# Editing a nanobody against Porphyromonas shikimate dehydrogenase

The starting design was a 126-residue nanobody that sat on a largely helical surface of shikimate dehydrogenase from Porphyromonas, touching it with all three CDR loops. All structures and binding effects here were computed, and none were measured.

Target sequence: MRVTRKYGLIGKGISYSRSPEIWQELWQKEGVGDCSFEIIDTDNPQSIIQQFRLDPSWYGLMVTTPYKETVLPLLDTLSIEAQEVGAVNAIAKSNGSLIGYNTDIAGFLAPLEGYLLEGNALVLGSGGASKAVRYALKSIGMNVAIVSRSPREGELSYNEVTTSYLASTRIIVNATPLGGPLFPDRCPDIPYSALTDKHILYDLSYLPPLRFLSVAPATCIKINGEDMLRAQAGVANGIFQRLGK

Starting nanobody: QVQLVESGGGLVQAGGSLRLSCAASGRTLSIYNMGWYRQAPGKQRELVAAIARGGSTVYGDFVKGRFTISRGNAKNTVYLQMNSLSVEDTAVYYCAATRSADTYEELRDPSTYDYWGQGTQVTVSS

A model of the two together, with the target as the first chain:
Amino acid sequence: MRVTRKYGLIGKGISYSRSPEIWQELWQKEGVGDCSFEIIDTDNPQSIIQQFRLDPSWYGLMVTTPYKETVLPLLDTLSIEAQEVGAVNAIAKSNGSLIGYNTDIAGFLAPLEGYLLEGNALVLGSGGASKAVRYALKSIGMNVAIVSRSPREGELSYNEVTTSYLASTRIIVNATPLGGPLFPDRCPDIPYSALTDKHILYDLSYLPPLRFLSVAPATCIKINGEDMLRAQAGVANGIFQRLGK
Amino acid sequence: QVQLVESGGGLVQAGGSLRLSCAASGRTLSIYNMGWYRQAPGKQRELVAAIARGGSTVYGDFVKGRFTISRGNAKNTVYLQMNSLSVEDTAVYYCAATRSADTYEELRDPSTYDYWGQGTQVTVSS
Repeated sequence: MRVTRKYGLIGKGISYSRSPEIWQELWQKEGVGDCSFEIIDTDNPQSIIQQFRLDPSWYGLMVTTPYKETVLPLLDTLSIEAQEVGAVNAIAKSNGSLIGYNTDIAGFLAPLEGYLLEGNALVLGSGGASKAVRYALKSIGMNVAIVSRSPREGELSYNEVTTSYLASTRIIVNATPLGGPLFPDRCPDIPYSALTDKHILYDLSYLPPLRFLSVAPATCIKINGEDMLRAQAGVANGIFQRLGK
Repeated sequence: QVQLVESGGGLVQAGGSLRLSCAASGRTLSIYNMGWYRQAPGKQRELVAAIARGGSTVYGDFVKGRFTISRGNAKNTVYLQMNSLSVEDTAVYYCAATRSADTYEELRDPSTYDYWGQGTQVTVSS
């Protein structure tokens, strides 16, 4: 008897998600035709996760805002990185156990593969997204500074991101909403004219206008959140296919 | 694709030491969880040591503190320092890499590794 393998994304206010399209593209490239991916916009992630545990036709769940942290108590084990960050974006099932992963870390790092990553890293913004990015950059051996408007101990203010500071910087990550759809006319306050072809600019946003990238010199290496979005799904798919046998 | 290349193998007297190295062409190793495995003739491939990209390590039971896995300063090279070698350590040693597996159980499981080197021979003489 053929069983259809079901996957889904749980979140709230997520009807806009591109995940179904991205997952179908991944499966097409692999020659896989028996998988489905659905959006599960819910106020009750606990109920969905309980159904996932019990129904053998479900093979994997992706998790997005606002549930990445709140699902942790519902799981049996966490990967090393999910535990370190305190957030889960993927839930797999193995022998009746639910395992939480954070594939955003590997997804963030994937577009950086092939670049020489010597020098310092700057993460612009101190919100939730910057925590996972800081962990990811530290995990590959970079010295990471968080930049915020109200810096805490060990953080930088935007005034401290000078032309001289950027001379030793390799990567600058925009972990703020500035330059994305919510704040399209703004960008983080750094000296863009000091940026060169030695700098990697990485915007976590994937939705236009991506002003952080467009205001920077054309010679810079530029990465947007689309690459991360696709890479994190690819990593999760690899986990699901391995465990779902 | 990642091409892993092991080096540092060879012939050594029992009680001696070797340091194995693993490097890649075409990709940095810093984004990978890495493992060392070994296979003696007629035996199954077994875990020697693994290191997660964040630094957490696991070791095979037979290691008993004699071997250490580490990354180089730039994290482009993975090392296996092998001390107090005995004849039972004679095997081909393989470097392995994965981006996805990062539970302790998964780091121990060779089926979770996507890329493998060709191996380097270690021969321990009595």

Numbering runs sequentially along each chain, without an antibody scheme. In CDR1, Arg27, Ile31 and Tyr32 gathered around target Glu113, while Arg53 in CDR2 formed a salt bridge with target Glu81. CDR3 laid Asp102, Thr103 and Tyr104 along target Ser79 to Glu81, and its Glu106 engaged target Tyr101 and Arg242. This design was the first baseline.

## Round 1: R99L

The R99L variant was predicted to bind more tightly than the baseline. In CDR3, Arg99 had only grazed target Ala106, Ala110 and Glu113, whereas leucine settled against Ala110. A nonpolar side chain probably suited this alanine-lined helix face better than a charged one. The edit was kept.

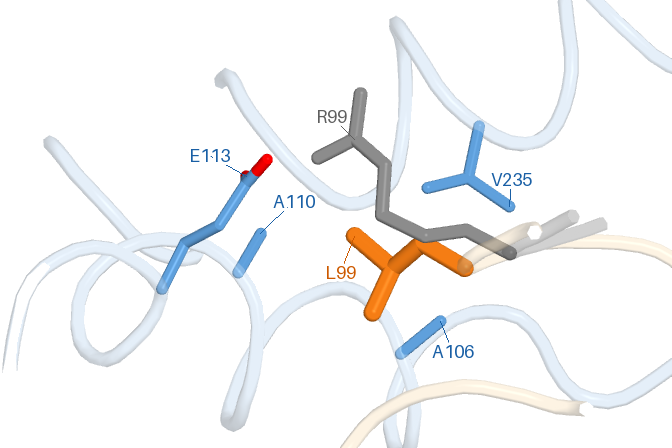
R99L, with the old side chain in gray, the new one in orange, and target Ala106, Ala110, Glu113 and Val235 in blue. Only one of the repeated predictions is pictured each time, with dashes for its possible hydrogen bonds; a bond that most other predictions lack is treated as absent in the text.

## Round 2: M34V and Y115M

Under M34V and Y115M, predicted affinity rose. Binder position 34 in CDR1 had no lasting target contact before or after, and Met115 in CDR3 gave up the tyrosine's faint touch on target Glu113. Binder Glu106 gained packing against target Arg242, but the contacts offered no clear explanation, and neither edit was tested alone. Both were carried forward.

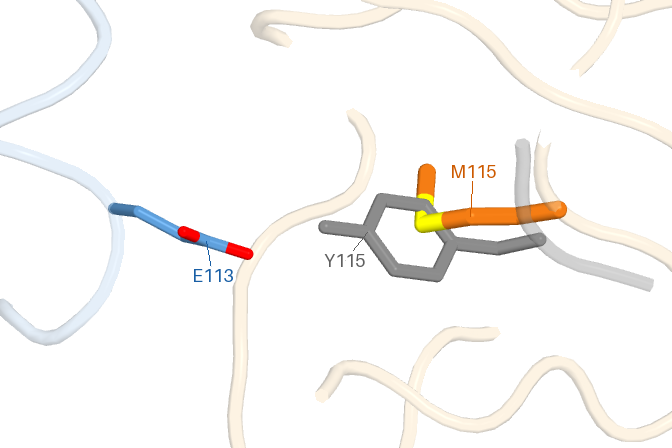
Y115M, shown with target Glu113.

## Round 3: Y32L and T103Y

The variant with Y32L and T103Y lost a great deal of predicted affinity. Binder Tyr32 had hydrogen-bonded to target Glu113 and rested against it, and leucine did neither. Binder Tyr103 lay against target Ser79, as threonine had. This round alone could not divide the cost between the edits, and both were dropped.

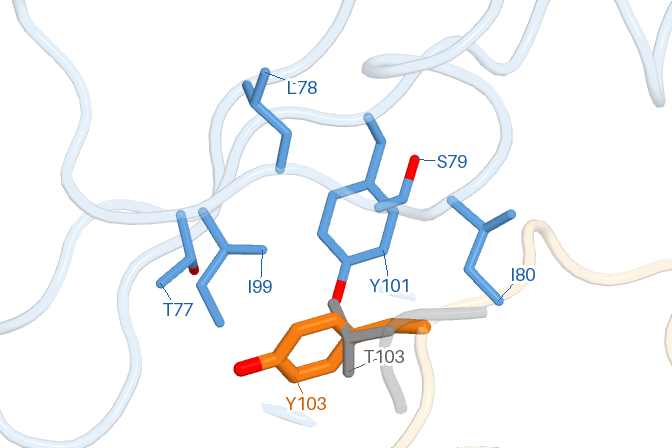
T103Y, shown with target Thr77 to Ile80, Ile99 and Tyr101.

## Round 4: Y32L

The Y32L variant was expected to bind less tightly than the baseline. Leucine, with no side-chain hydrogen-bond donor, again lost contact with target Glu113, which likely explained the decline. The loss was smaller than in round 3, suggesting that T103Y had added its own cost there. Tyr32 stayed.

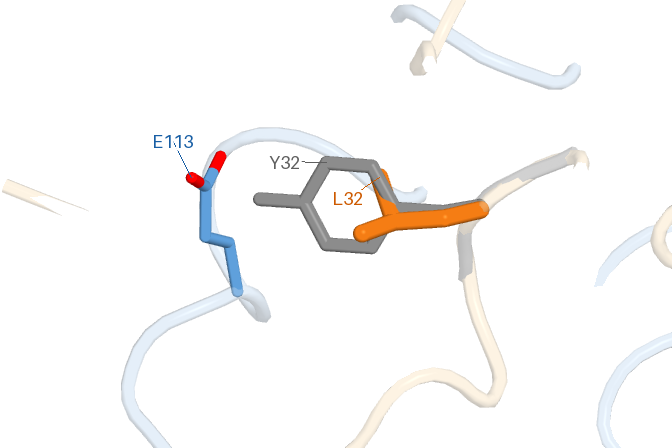
Y32L, shown with target Glu113.

## Round 5: T103S

Under T103S, computed affinity fell. Binder Thr103 had rested on target Ser79, but serine only brushed Ser79 and Ile80, and the backbone hydrogen bond between binder Asp102 and target Ile80 disappeared. Threonine's extra methyl group may have helped seat this stretch of CDR3. The edit was discarded.

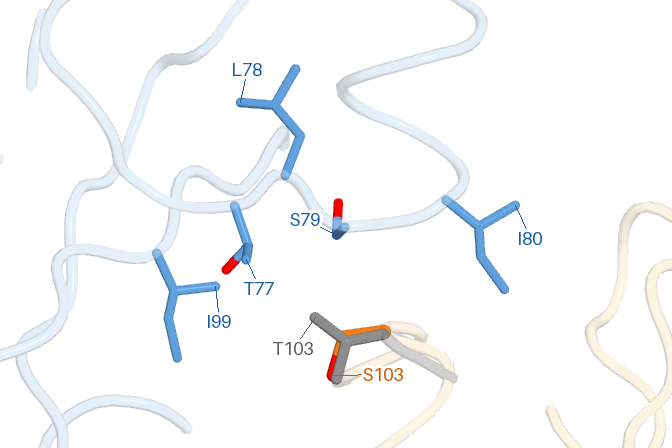
T103S, shown with target Thr77 to Ile80 and Ile99.

## Round 6: R53N

The R53N variant suffered a large loss of predicted affinity. Binder Arg53 had paired with target Glu81 and leaned on Leu109 and Ser139, while the shorter, neutral asparagine held none of them. The nanobody shifted, and its Arg27 lost a salt bridge to target Glu113. Arg53 appeared to anchor the whole arrangement, and it stayed.

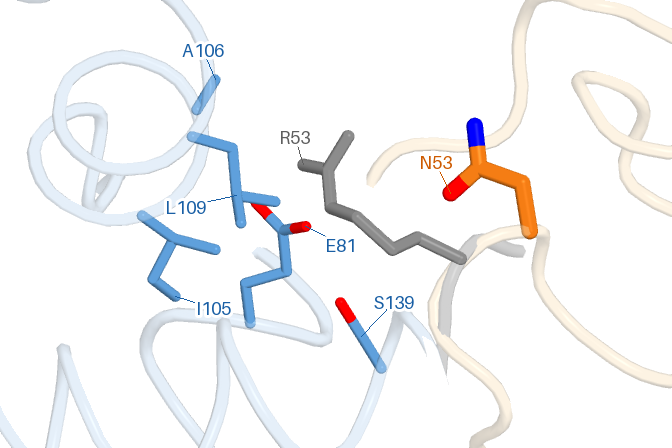
R53N, shown with target Glu81, Ile105, Ala106, Leu109 and Ser139.

## Round 7: S111N

The S111N variant was predicted to bind about as well as the baseline. Serine and asparagine at this CDR3 position both merely skimmed target Arg242, so there was probably little to gain or lose. The baseline was unchanged.

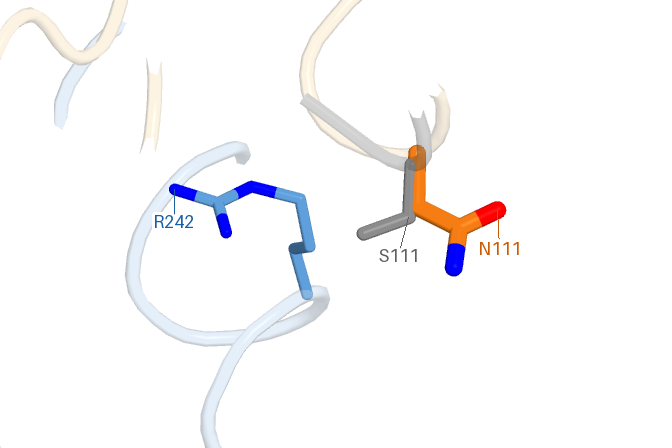
S111N, shown with target Arg242.

## Round 8: E106V

Under E106V, modelled affinity dropped sharply. Binder Glu106 had made a hydrogen bond to target Tyr101 and a salt bridge to target Arg242, packing against both. Valine kept only a glancing contact with Arg242, and binder Asp102 also lost its hydrogen bond to target Ser79. The missing carboxylate was the likely cause, and Glu106 was retained.

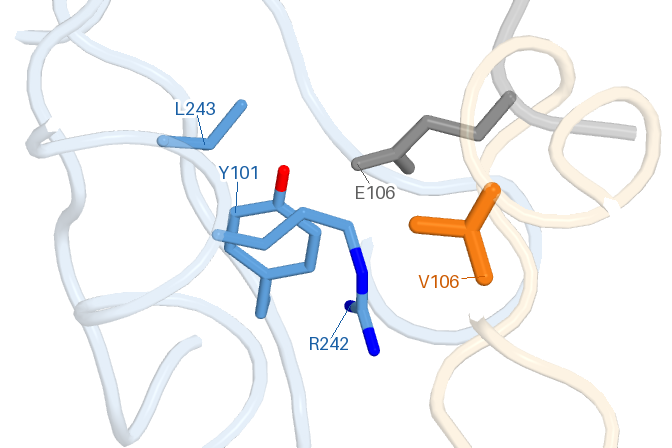
E106V, shown with target Tyr101, Arg242 and Leu243.

## Round 9: Y32R

The Y32R variant roughly kept its predicted affinity. A salt bridge to target Glu113 replaced the tyrosine's hydrogen bond and packing. Read alongside Y32L, this suggested that the position needed a polar partner for the glutamate, whether neutral or positive. The edit was not adopted.

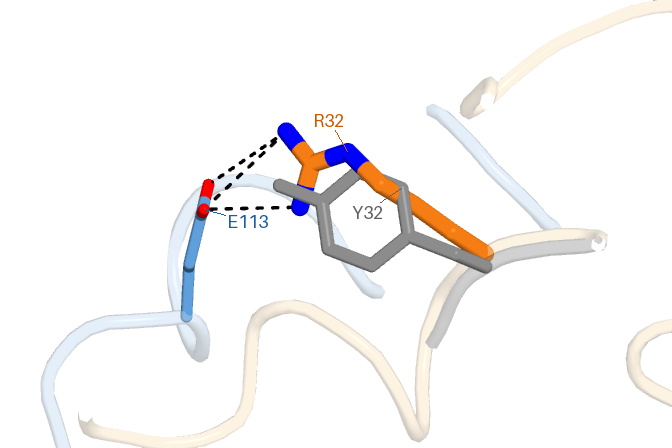
Y32R, shown with target Glu113.

## Round 10: D102L

The D102L variant was expected to bind more tightly than the baseline. Binder Asp102 had hydrogen-bonded to target Ser79 and the backbone of Ile80 and Glu81, but it also held a negative charge close to Glu81. Leucine preserved only the backbone-to-backbone bond with Ile80. Elsewhere, binder Ala101 and Thr112 gained packing against target Tyr101 and Arg242, respectively, while binder Arg53 and Ser100 lost some. Relief of charge repulsion plausibly outweighed the lost contacts. The edit joined the baseline.

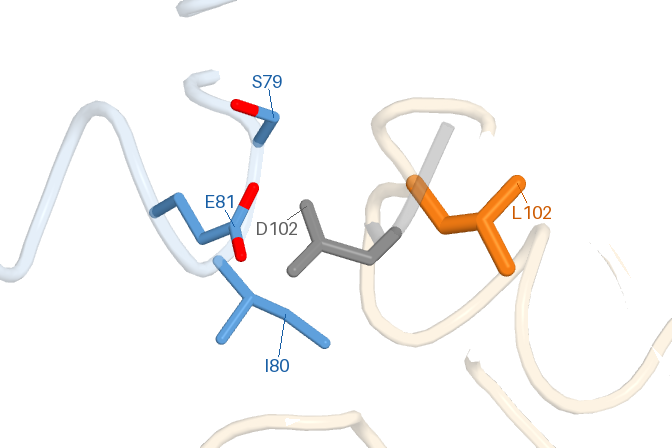
D102L, shown with target Ser79, Ile80 and Glu81.

## Round 11: A101Y

Under A101Y, predicted affinity fell steeply. Binder Ala101 had rested on target Tyr101. The new tyrosine also reached target Glu81, Ala106 and Val235, and its backbone hydrogen-bonded to target Arg242. However, the nanobody moved, and CDR1 lost packing against target Leu109, Glu113 and Leu117. The ring was probably too bulky to fit without displacing the rest of the interface. Ala101 stayed.

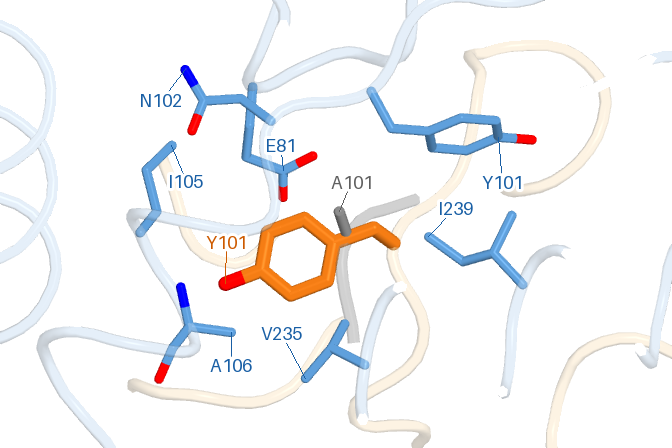
A101Y, shown with target residues including Glu81, Tyr101, Ala106 and Val235.

## Round 12: L99F

The L99F variant held about the same computed affinity. Phenylalanine extended leucine's contact with target Ala110 to Ala106, Leu109 and Val235, but binder Thr28, Ile31 and Ala101 lost packing elsewhere. These changes may have cancelled out. Leu99 remained in the baseline.

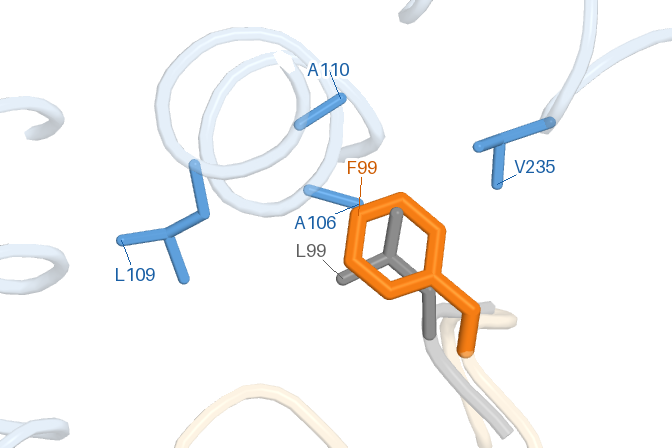
L99F, shown with target Ala106, Leu109, Ala110 and Val235.

## Round 13: R27N

The R27N variant was predicted to bind about as tightly as the baseline. By this stage, binder Arg27 lay against target Glu113 without a salt bridge, so its charge may have mattered little. Asparagine kept that packing and added a hydrogen bond to the backbone of target Gly114. The edit was not carried forward.

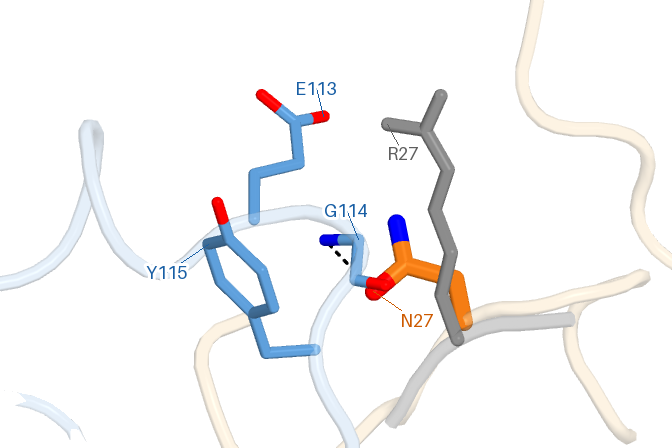
R27N, shown with target Glu113, Gly114 and Tyr115.

## Round 14: R27Q and S100I

Under R27Q and S100I, predicted affinity went down. Binder Gln27 traded contact with target Glu113 for packing on Gly114 and a hydrogen bond to its backbone. In CDR3, Ile100 pressed against target Val235, which serine had only grazed, while neighbouring Ala101 lost contact with target Tyr101. Isoleucine may have crowded the loop, but neither edit was tested alone. Both were dropped.

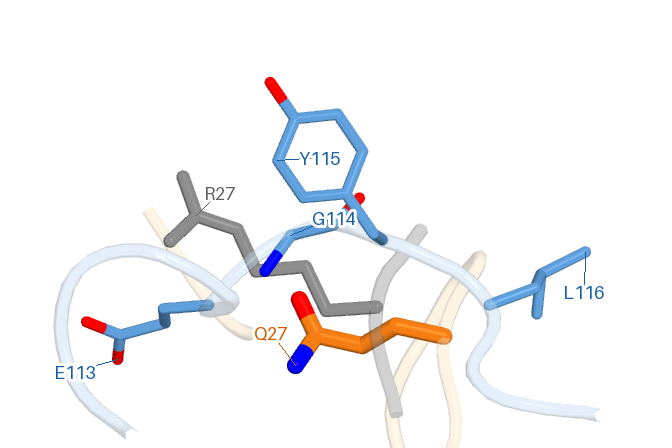
R27Q, shown with target Glu113, Gly114, Tyr115 and Leu116.

## The design with M34V, R99L, D102L and Y115M

The best design was the baseline set in round 10. It was predicted to bind far more tightly than the start, and its interface was modelled with confidence.

Final nanobody: QVQLVESGGGLVQAGGSLRLSCAASGRTLSIYNVGWYRQAPGKQRELVAAIARGGSTVYGDFVKGRFTISRGNAKNTVYLQMNSLSVEDTAVYYCAATLSALTYEELRDPSTYDMWGQGTQVTVSS

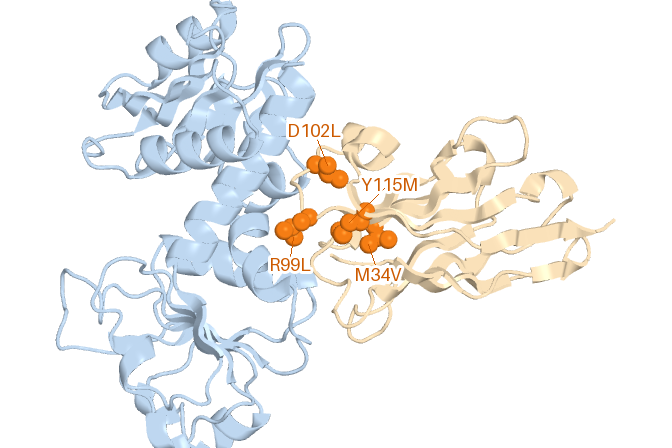
The final complex, with the target in pale blue, the binder in pale orange, and side chains that differ from the start as orange spheres.

## What this target wants from a binder

The predictions favored complementary partners for the target's charged residues: binder Arg53 for Glu81, binder Glu106 for Arg242 and nearby Tyr101, and tyrosine or arginine at binder position 32 for Glu113.

In CDR3, they favored a hydrophobic leucine or phenylalanine at 99, a small residue at 101, uncharged leucine over aspartate at 102, and threonine at 103. Binder Val34 and Met115 were favored as a pair, while positions 27 and 111 tolerated asparagine.

The predictions argued against removing the polar anchors, placing an acid beside target Glu81, or putting a large ring at binder position 101. Added contacts at one residue brought no predicted benefit when they pulled CDR1 away from its own.